The target is a nucleoside-diphosphate kinase from Paracoccaceae.

Target sequence: MAISISPHSGIVHSFVKEPSRLRQRPVLPEADHQHLLQHLEVCEKNRGPSWTLLAYVLQNKLVNCEPVGTSVDRDIVTGGSFVTYSVGGGAATSGLLVHRARPGLLQSGVVPVASLLGATLIGMRTGHRAPLLCEDGSVKSLLVLDTVPPA

Starting nanobody, numbered sequentially along the chain: QVQLVESGGGLVQPGGSLRLSCAASGFTISRAVMGWFRQDPGKEREFVAALASGNDEAAYADSVKGRFTISRDNAKNTLYLQMNNPKPEDTAVYYCARWEIVRIGGVFYRIYYWGQGTQVTVSS

Computed backbone of the complex, before any changes:
Amino acid sequence: MAISISPHSGIVHSFVKEPSRLRQRPVLPEADHQHLLQHLEVCEKNRGPSWTLLAYVLQNKLVNCEPVGTSVDRDIVTGGSFVTYSVGGGAATSGLLVHRARPGLLQSGVVPVASLLGATLIGMRTGHRAPLLCEDGSVKSLLVLDTVPPA
Amino acid sequence: QVQLVESGGGLVQPGGSLRLSCAASGFTISRAVMGWFRQDPGKEREFVAALASGNDEAAYADSVKGRFTISRDNAKNTLYLQMNNPKPEDTAVYYCARWEIVRIGGVFYRIYYWGQGTQVTVSS
């Protein structure tokens, strides 16, 4: 459920941006990497074009993202992140990225990692684009507008 | 306290251009999700454009892609909307917005901070 509040008052959150670190290979927390392996195993036990496509996306993430035992930059999408994103350059949408979701939660502001959208989002950085593969064979541009890391 | 003040609205001819400004205070614009919305009387606010936090990557409503450009000047803490080739359908009150997510009682809420709005009228 979303609530709009009048713009003439509000709580201020301000941070001084820290200096940029050197660019590194894409990384993910080790726990997220392990959950991706479990999701891929589930895909491999199932049949059909949707499972094959999801497996491809998951495998690409596993190959390209290095598992790390330390915290990652705040701008990296992880399991538990609340992500604001745009599909096809369209209006901003938000969702909570979770590894374990019930099917009915897809319409309640939850994005399962074990979905084409969720598997694409995990490991992305704020301000970056990636191709989003759709079940109908189309490819759309996915942009991460903001990421709020897990509490 | 968070404040957003829009300016630069007015009358513009189709095919012309207009630049809207939004001066922000009480927070650092570069670390927030910022955007523009617009509203006809009696209707809900409609998404126009947004910038990603931390860089200049942008998303646009289909109705304005290729014609409008969102940008910001971090030194002035100011958000802009450049409106090129406006159409009569673009006539509306334009609002600068910042939003954030808060958790209250286990539920996530998206809170919008709005300016007072600036009228844009595109003559027919």

All structures and binding effects described here come from computation rather than experiment.

Q: What does S53R, in the binder's CDR2, do to the starting design?

A: It is predicted to be beneficial. S53 hydrogen-bonds to target D146 and pairs its backbone with that of target L145. Arginine keeps the backbone pairing, forms salt bridges with target D75 and D146, and lies against T126. A long, positive side chain plausibly suits this acidic patch. The pose also shifts, bringing binder I101 against target V148. S53R is carried forward.

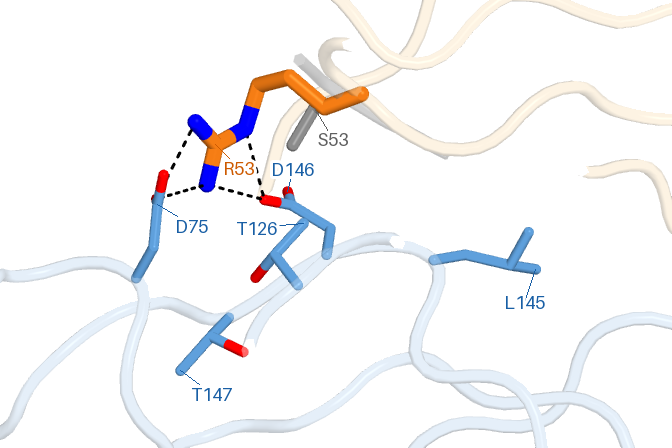
S53R near target D75, T126, L145 and D146, with the old side chain gray, the new one orange and the target's residues blue. Each close-up shows one of several predicted models, with close polar atoms joined by dashes; only those that persist from model to model count as bonds in the text.

Q: How does a variant with E57D in CDR2 and F108Y in CDR3 compare?

A: It ranks far below the best design so far, and no reliable binding arrangement emerges. Binder E57 forms a salt bridge with target R129 and rests against L143, while binder F108 meets the target's hydrophobic F82, L96 and V148. Aspartate keeps the charge but may be too short to reach R129, and tyrosine adds a polar hydroxyl. This variant alone cannot separate the two effects.

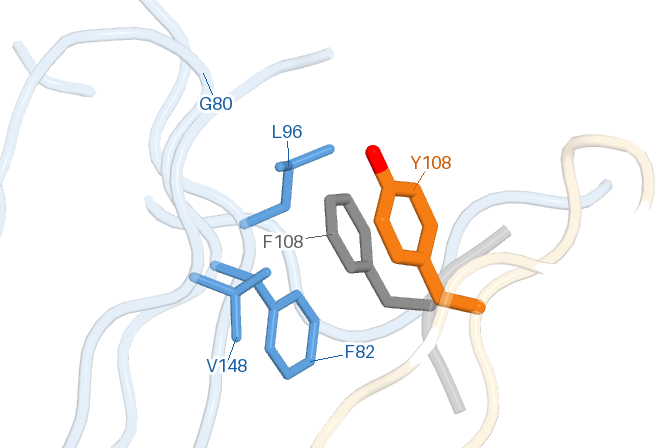
F108Y laid onto the earlier design's pose, near target F82, L96 and V148.

Q: What if F108Y is paired with I101M, also in CDR3?

A: The pair scores below the best design so far. Methionine touches target F82 and V148, as isoleucine does, and Y108 keeps F82 and L96 but loses V148. That loss or methionine's greater flexibility could be the cost. Since F108Y is compatible with a defined pose here, E57D becomes the likelier source of the previous variant's trouble.

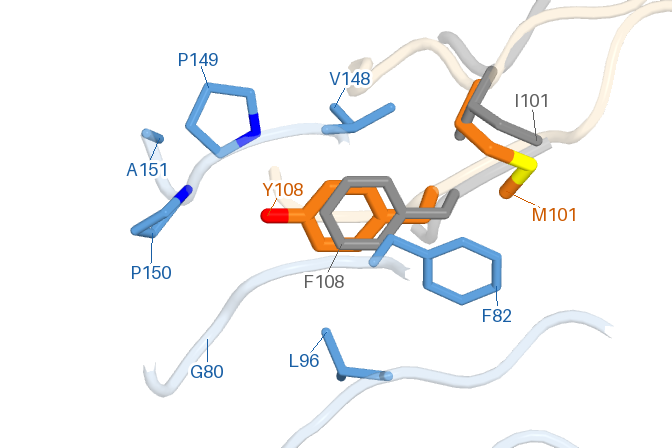
F108Y and I101M beside target F82, L96 and V148.

Q: What follows from L51I, R53V and E57D, all in CDR2?

A: The variant ranks much lower, with its placement on the target uncertain. Binder L51 only grazes target L145, so it has little direct contact to lose. Valine at 53, however, cannot form salt bridges with target D75 and D146, and aspartate shortens the reach toward R129. Disturbing both charged sites is a plausible explanation.

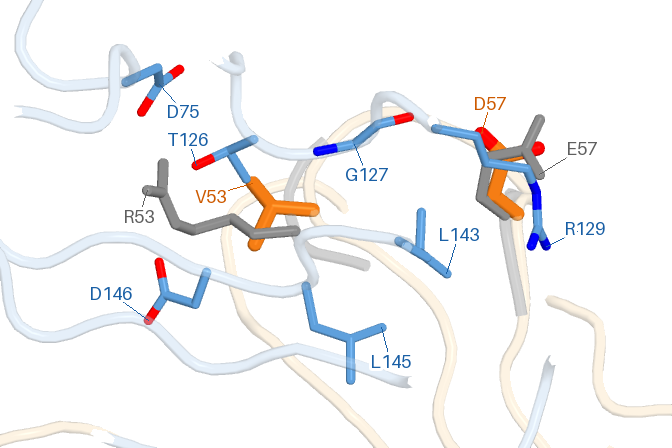
R53V and E57D laid onto the earlier design's pose, near target D75, R129 and D146.

Q: How do the CDR3 substitutions I101P, F108Y and Y109H fare together?

A: They score above the best design so far. P101 retains the contacts with target F82 and V148, Y108 lies against F82 and L96, and binder position 109 has no lasting contact before or after. These contacts match those of the I101M and F108Y variant, so they do not explain the gain. Proline may stiffen the loop in a useful shape, but no substitution can be credited individually. All three are carried forward.

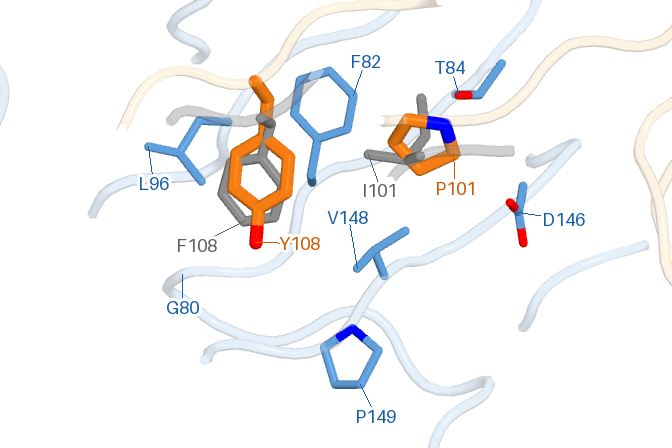
F108Y and I101P near target F82, L96 and V148.

Q: What is the effect of N55T in CDR2?

A: It is predicted to be neutral. Binder N55 sits against target G127 and hydrogen-bonds to its backbone. Threonine stays in contact without that bond, which suggests the bond contributes little overall. N55 is retained.

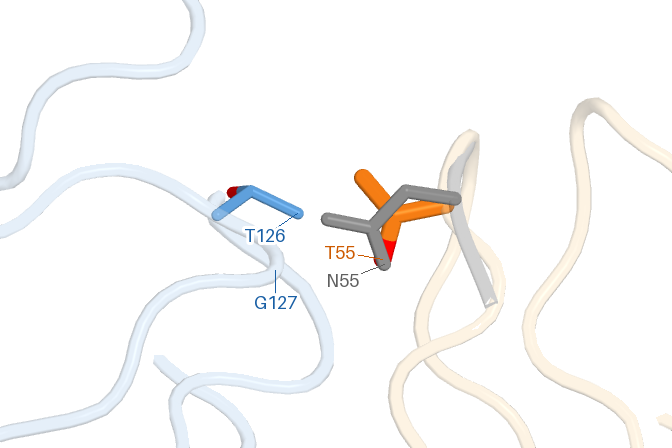
N55T beside target T126 and G127.

Q: What happens with N55L and E57D in CDR2 plus P101G in CDR3?

A: The ranking drops steeply, and the complex cannot be modelled with confidence. Leucine cannot make N55's hydrogen bond to target G127, though threonine has shown that bond to be dispensable. Glycine removes the ring that meets target F82 and V148 and probably loosens CDR3. With E57D again present, the cause remains unassigned.

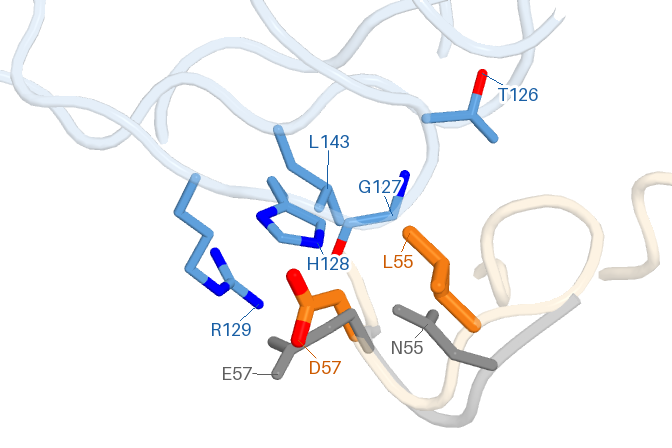
E57D and N55L laid onto the earlier design's pose, near target G127, R129 and L143.

Q: Where does a variant with A52H, R53G and P101L land?

A: It lands far below the best design so far, without a trustworthy pose. Binder A52 fits against target L145, right beside the backbone pairing, where histidine may be too bulky. Glycine at 53 gives up the salt bridges to target D75 and D146. Leucine at 101 is still hydrophobic enough for target F82 and V148 but lacks proline's rigidity. Any of these could contribute.

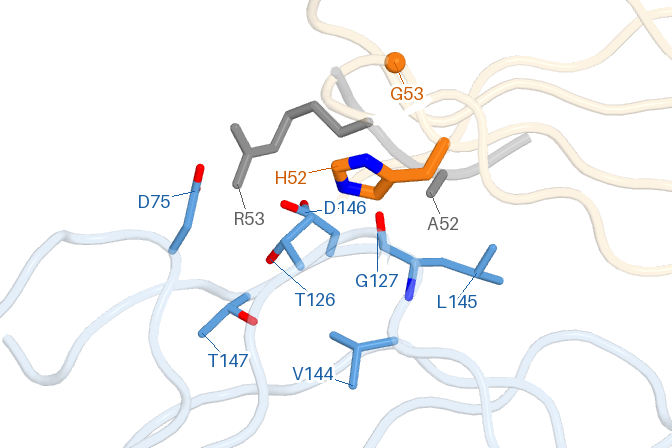
A52H and R53G laid onto the earlier design's pose, near target D75, L145 and D146.

Q: How about E57D with the CDR3 substitutions W99F and R110A?

A: The combination is predicted to be strongly deleterious and yields no dependable pose. Binder W99 only brushes target T84 and A92, while binder R110 hydrogen-bonds to target S94 and the backbone of A92. Alanine cannot make those bonds, and phenylalanine offers a smaller ring. Because the recurring E57D comes with them, this says little about either CDR3 position.

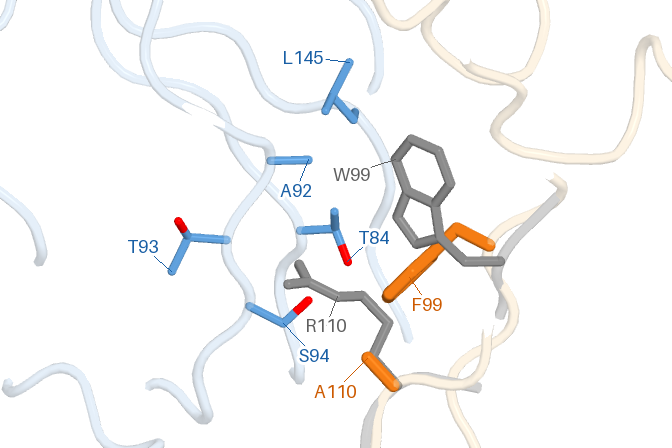
R110A and W99F laid onto the earlier design's pose, near target T84, A92 and S94.

Q: What does N55S do on its own?

A: It ranks about level with the best design so far. Serine loses the hydrogen bond to target G127 and keeps only a slight contact there. Together with N55T, this suggests that binder position 55 tolerates small polar residues. Asparagine stays.

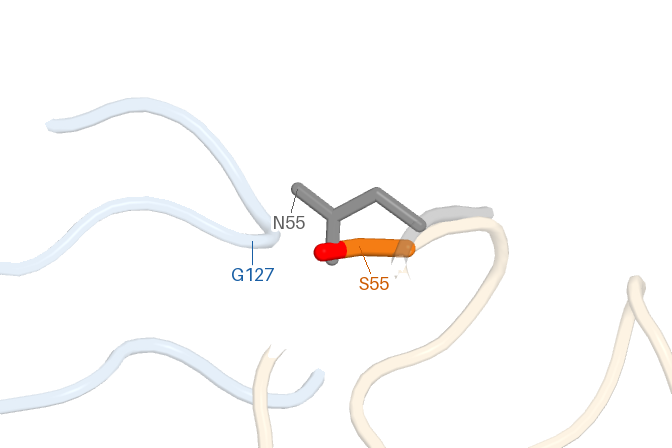
N55S next to target G127.

Q: What comes of R53K, E57D and A58R in CDR2?

A: This variant scores far lower, and its binding mode is unresolved. Lysine preserves the positive charge at 53 but lacks the broad guanidinium group that engages target D75 and D146. Binder A58 hydrogen-bonds through its backbone to target R129, so arginine there could bring like charges together just as E57D shortens the neighboring acid. Whether lysine alone would serve is unknown.

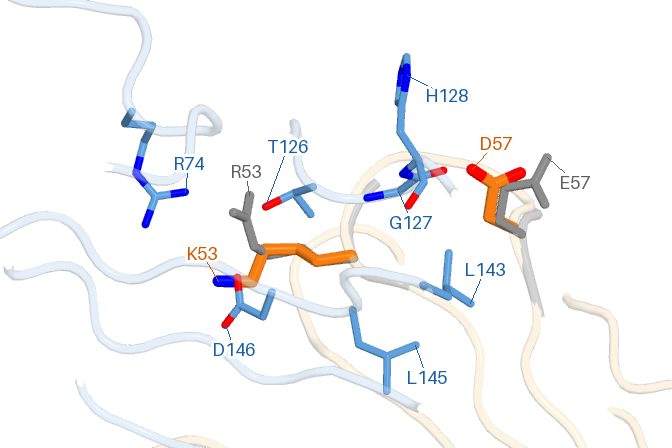
R53K and E57D laid onto the earlier design's pose, near target R74, L143 and D146.

Q: How does the binder respond to R53Y in CDR2 with Y108S in CDR3?

A: It ranks much lower, with no convincing placement on the target. Tyrosine at 53 would relieve a close approach to the like-charged target R74, but it forfeits the salt bridges to D75 and D146. Serine at 108 removes the ring covering target F82 and L96. The variant probably weakens a charged contact and a hydrophobic one at once.

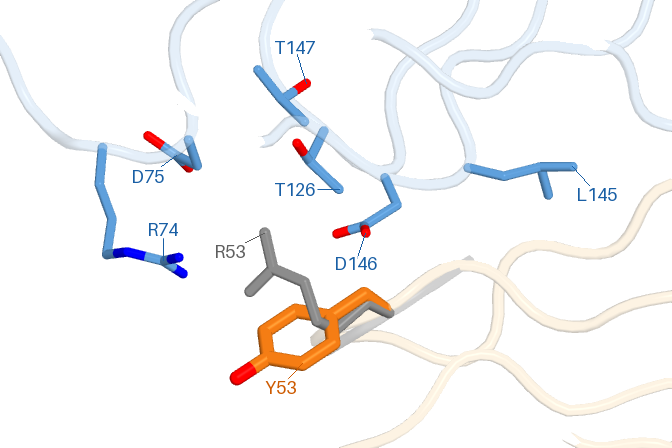
R53Y near target R74, D75 and D146.

Q: What is the result of A50V in CDR2 and R110L in CDR3?

A: The pair is predicted to be deleterious. Valine turns a marginal contact with target L145 into a fuller one, and binder A59 newly meets target G89. Leucine, meanwhile, loses R110's hydrogen bonds to target A92 and S94 and only skims S94. The added contacts do not bring a better ranking, though either substitution could be responsible.

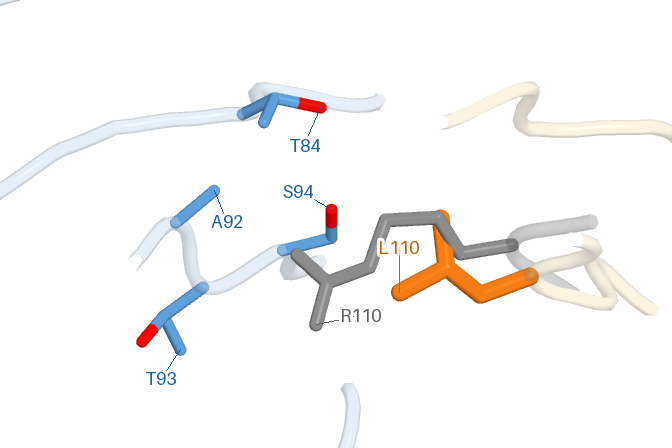
R110L beside target T84, A92 and S94.

Q: What about R53W, E57G and A58G in CDR2?

A: They score far below the best design so far, leaving the pose in doubt. Tryptophan has no charge to offer target D75 and D146, and glycine at 57 has no side chain for target R129 or L143. Glycine at 58 could still bond through its backbone, but adjacent glycines probably make this stretch more mobile.

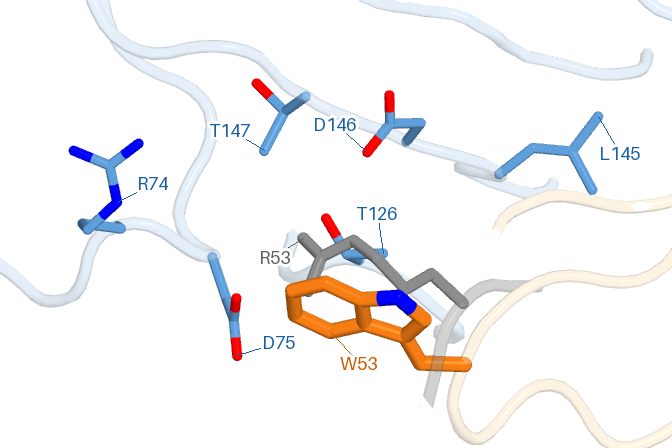
R53W near target R74, D75 and D146.

Q: How do A52I in CDR2 and R103Y in CDR3 perform?

A: The variant ranks far lower, and no well-supported complex is found. Binder R103 makes only a glancing contact with target A151, whereas A52 sits directly against target L145. A branched isoleucine might crowd that strand and disrupt the adjacent backbone pairing. This would fit the earlier variant containing A52H, though neither substitution is tested alone.

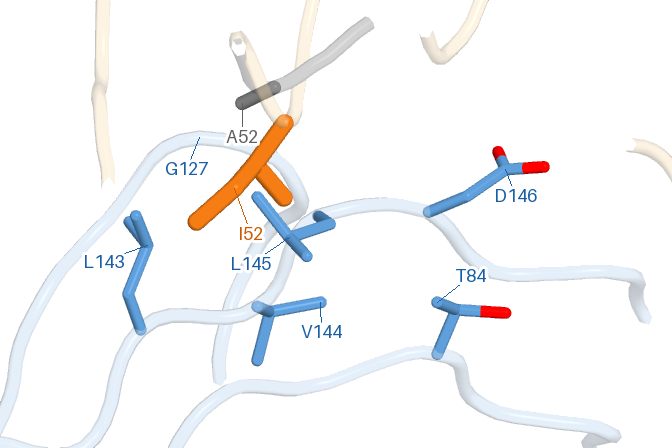
A52I laid onto the earlier design's pose, near target L143, L145 and D146.

Q: What do W99Y and R110M, both in CDR3, bring?

A: Together they rank higher than the best design so far. Y99 settles against target A92, which tryptophan only brushes. M110 gives up the hydrogen bonds to target A92 and S94 for light contacts with F82, T84 and S94. Those bonds therefore appear dispensable, and their loss may not be what hurts the R110L variant. Tyrosine may fit better, or flexible methionine may suit this partly hydrophobic surface. Both are carried forward.

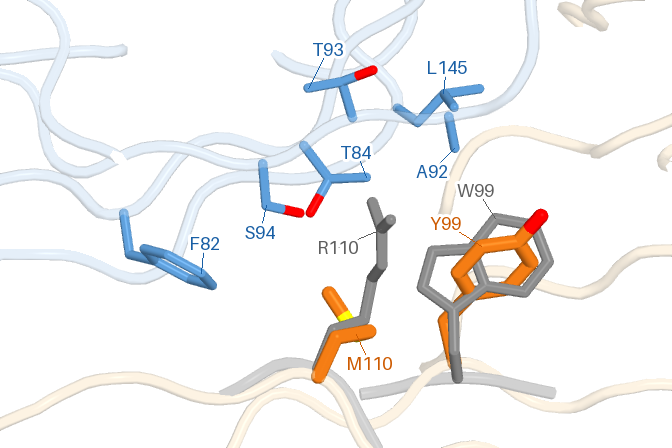
R110M and W99Y near target F82, T84, A92 and S94.

Q: What does R103Y do by itself?

A: It leaves the ranking essentially unchanged. The faint contact with target A151 disappears, and tyrosine finds no steady replacement, so binder position 103 seems peripheral. This points to A52I as the likelier problem in the earlier pair, although the background now differs. R103 is kept.

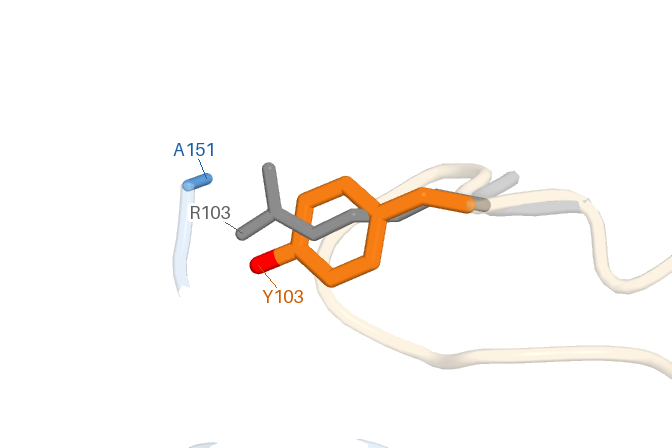
R103Y near target A151.

The best design overall carries S53R, W99Y, I101P, F108Y, Y109H and R110M. It ranks far above the starting design and has a confidently predicted interface.

Final sequence: QVQLVESGGGLVQPGGSLRLSCAASGFTISRAVMGWFRQDPGKEREFVAALARGNDEAAYADSVKGRFTISRDNAKNTLYLQMNNPKPEDTAVYYCARYEPVRIGGVYHMIYYWGQGTQVTVSS

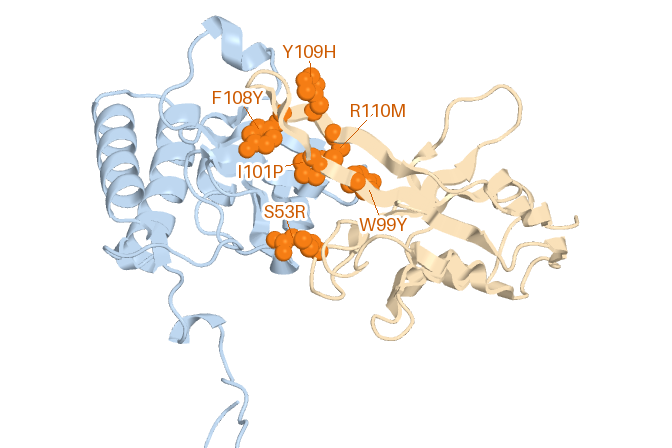
The final complex, with the target pale blue, the binder pale orange and the side chains that differ from the start as orange spheres.

Against this target, the predictions favor a CDR2 that pairs its backbone with target L145 and carries complementary charges: arginine at 53 for target D75 and D146, and glutamate at 57 for target R129. They also favor a small residue at 52. In CDR3, P101 and an aromatic ring at 108 cover the target's hydrophobic F82, L96 and V148, and Y99 with M110 is the preferred pair near target A92 and S94. Binder V33 and framework F47 add contacts, with target L145 and D146 and with G90 and A91 respectively, but are never varied. Positions 55 and 103 tolerate the single substitutions tried.

The predictions argue against replacing R53, shortening E57, enlarging A52 or removing the rings at 101 and 108. Each of these appears only alongside other substitutions, so the cautions are inferences from combined variants.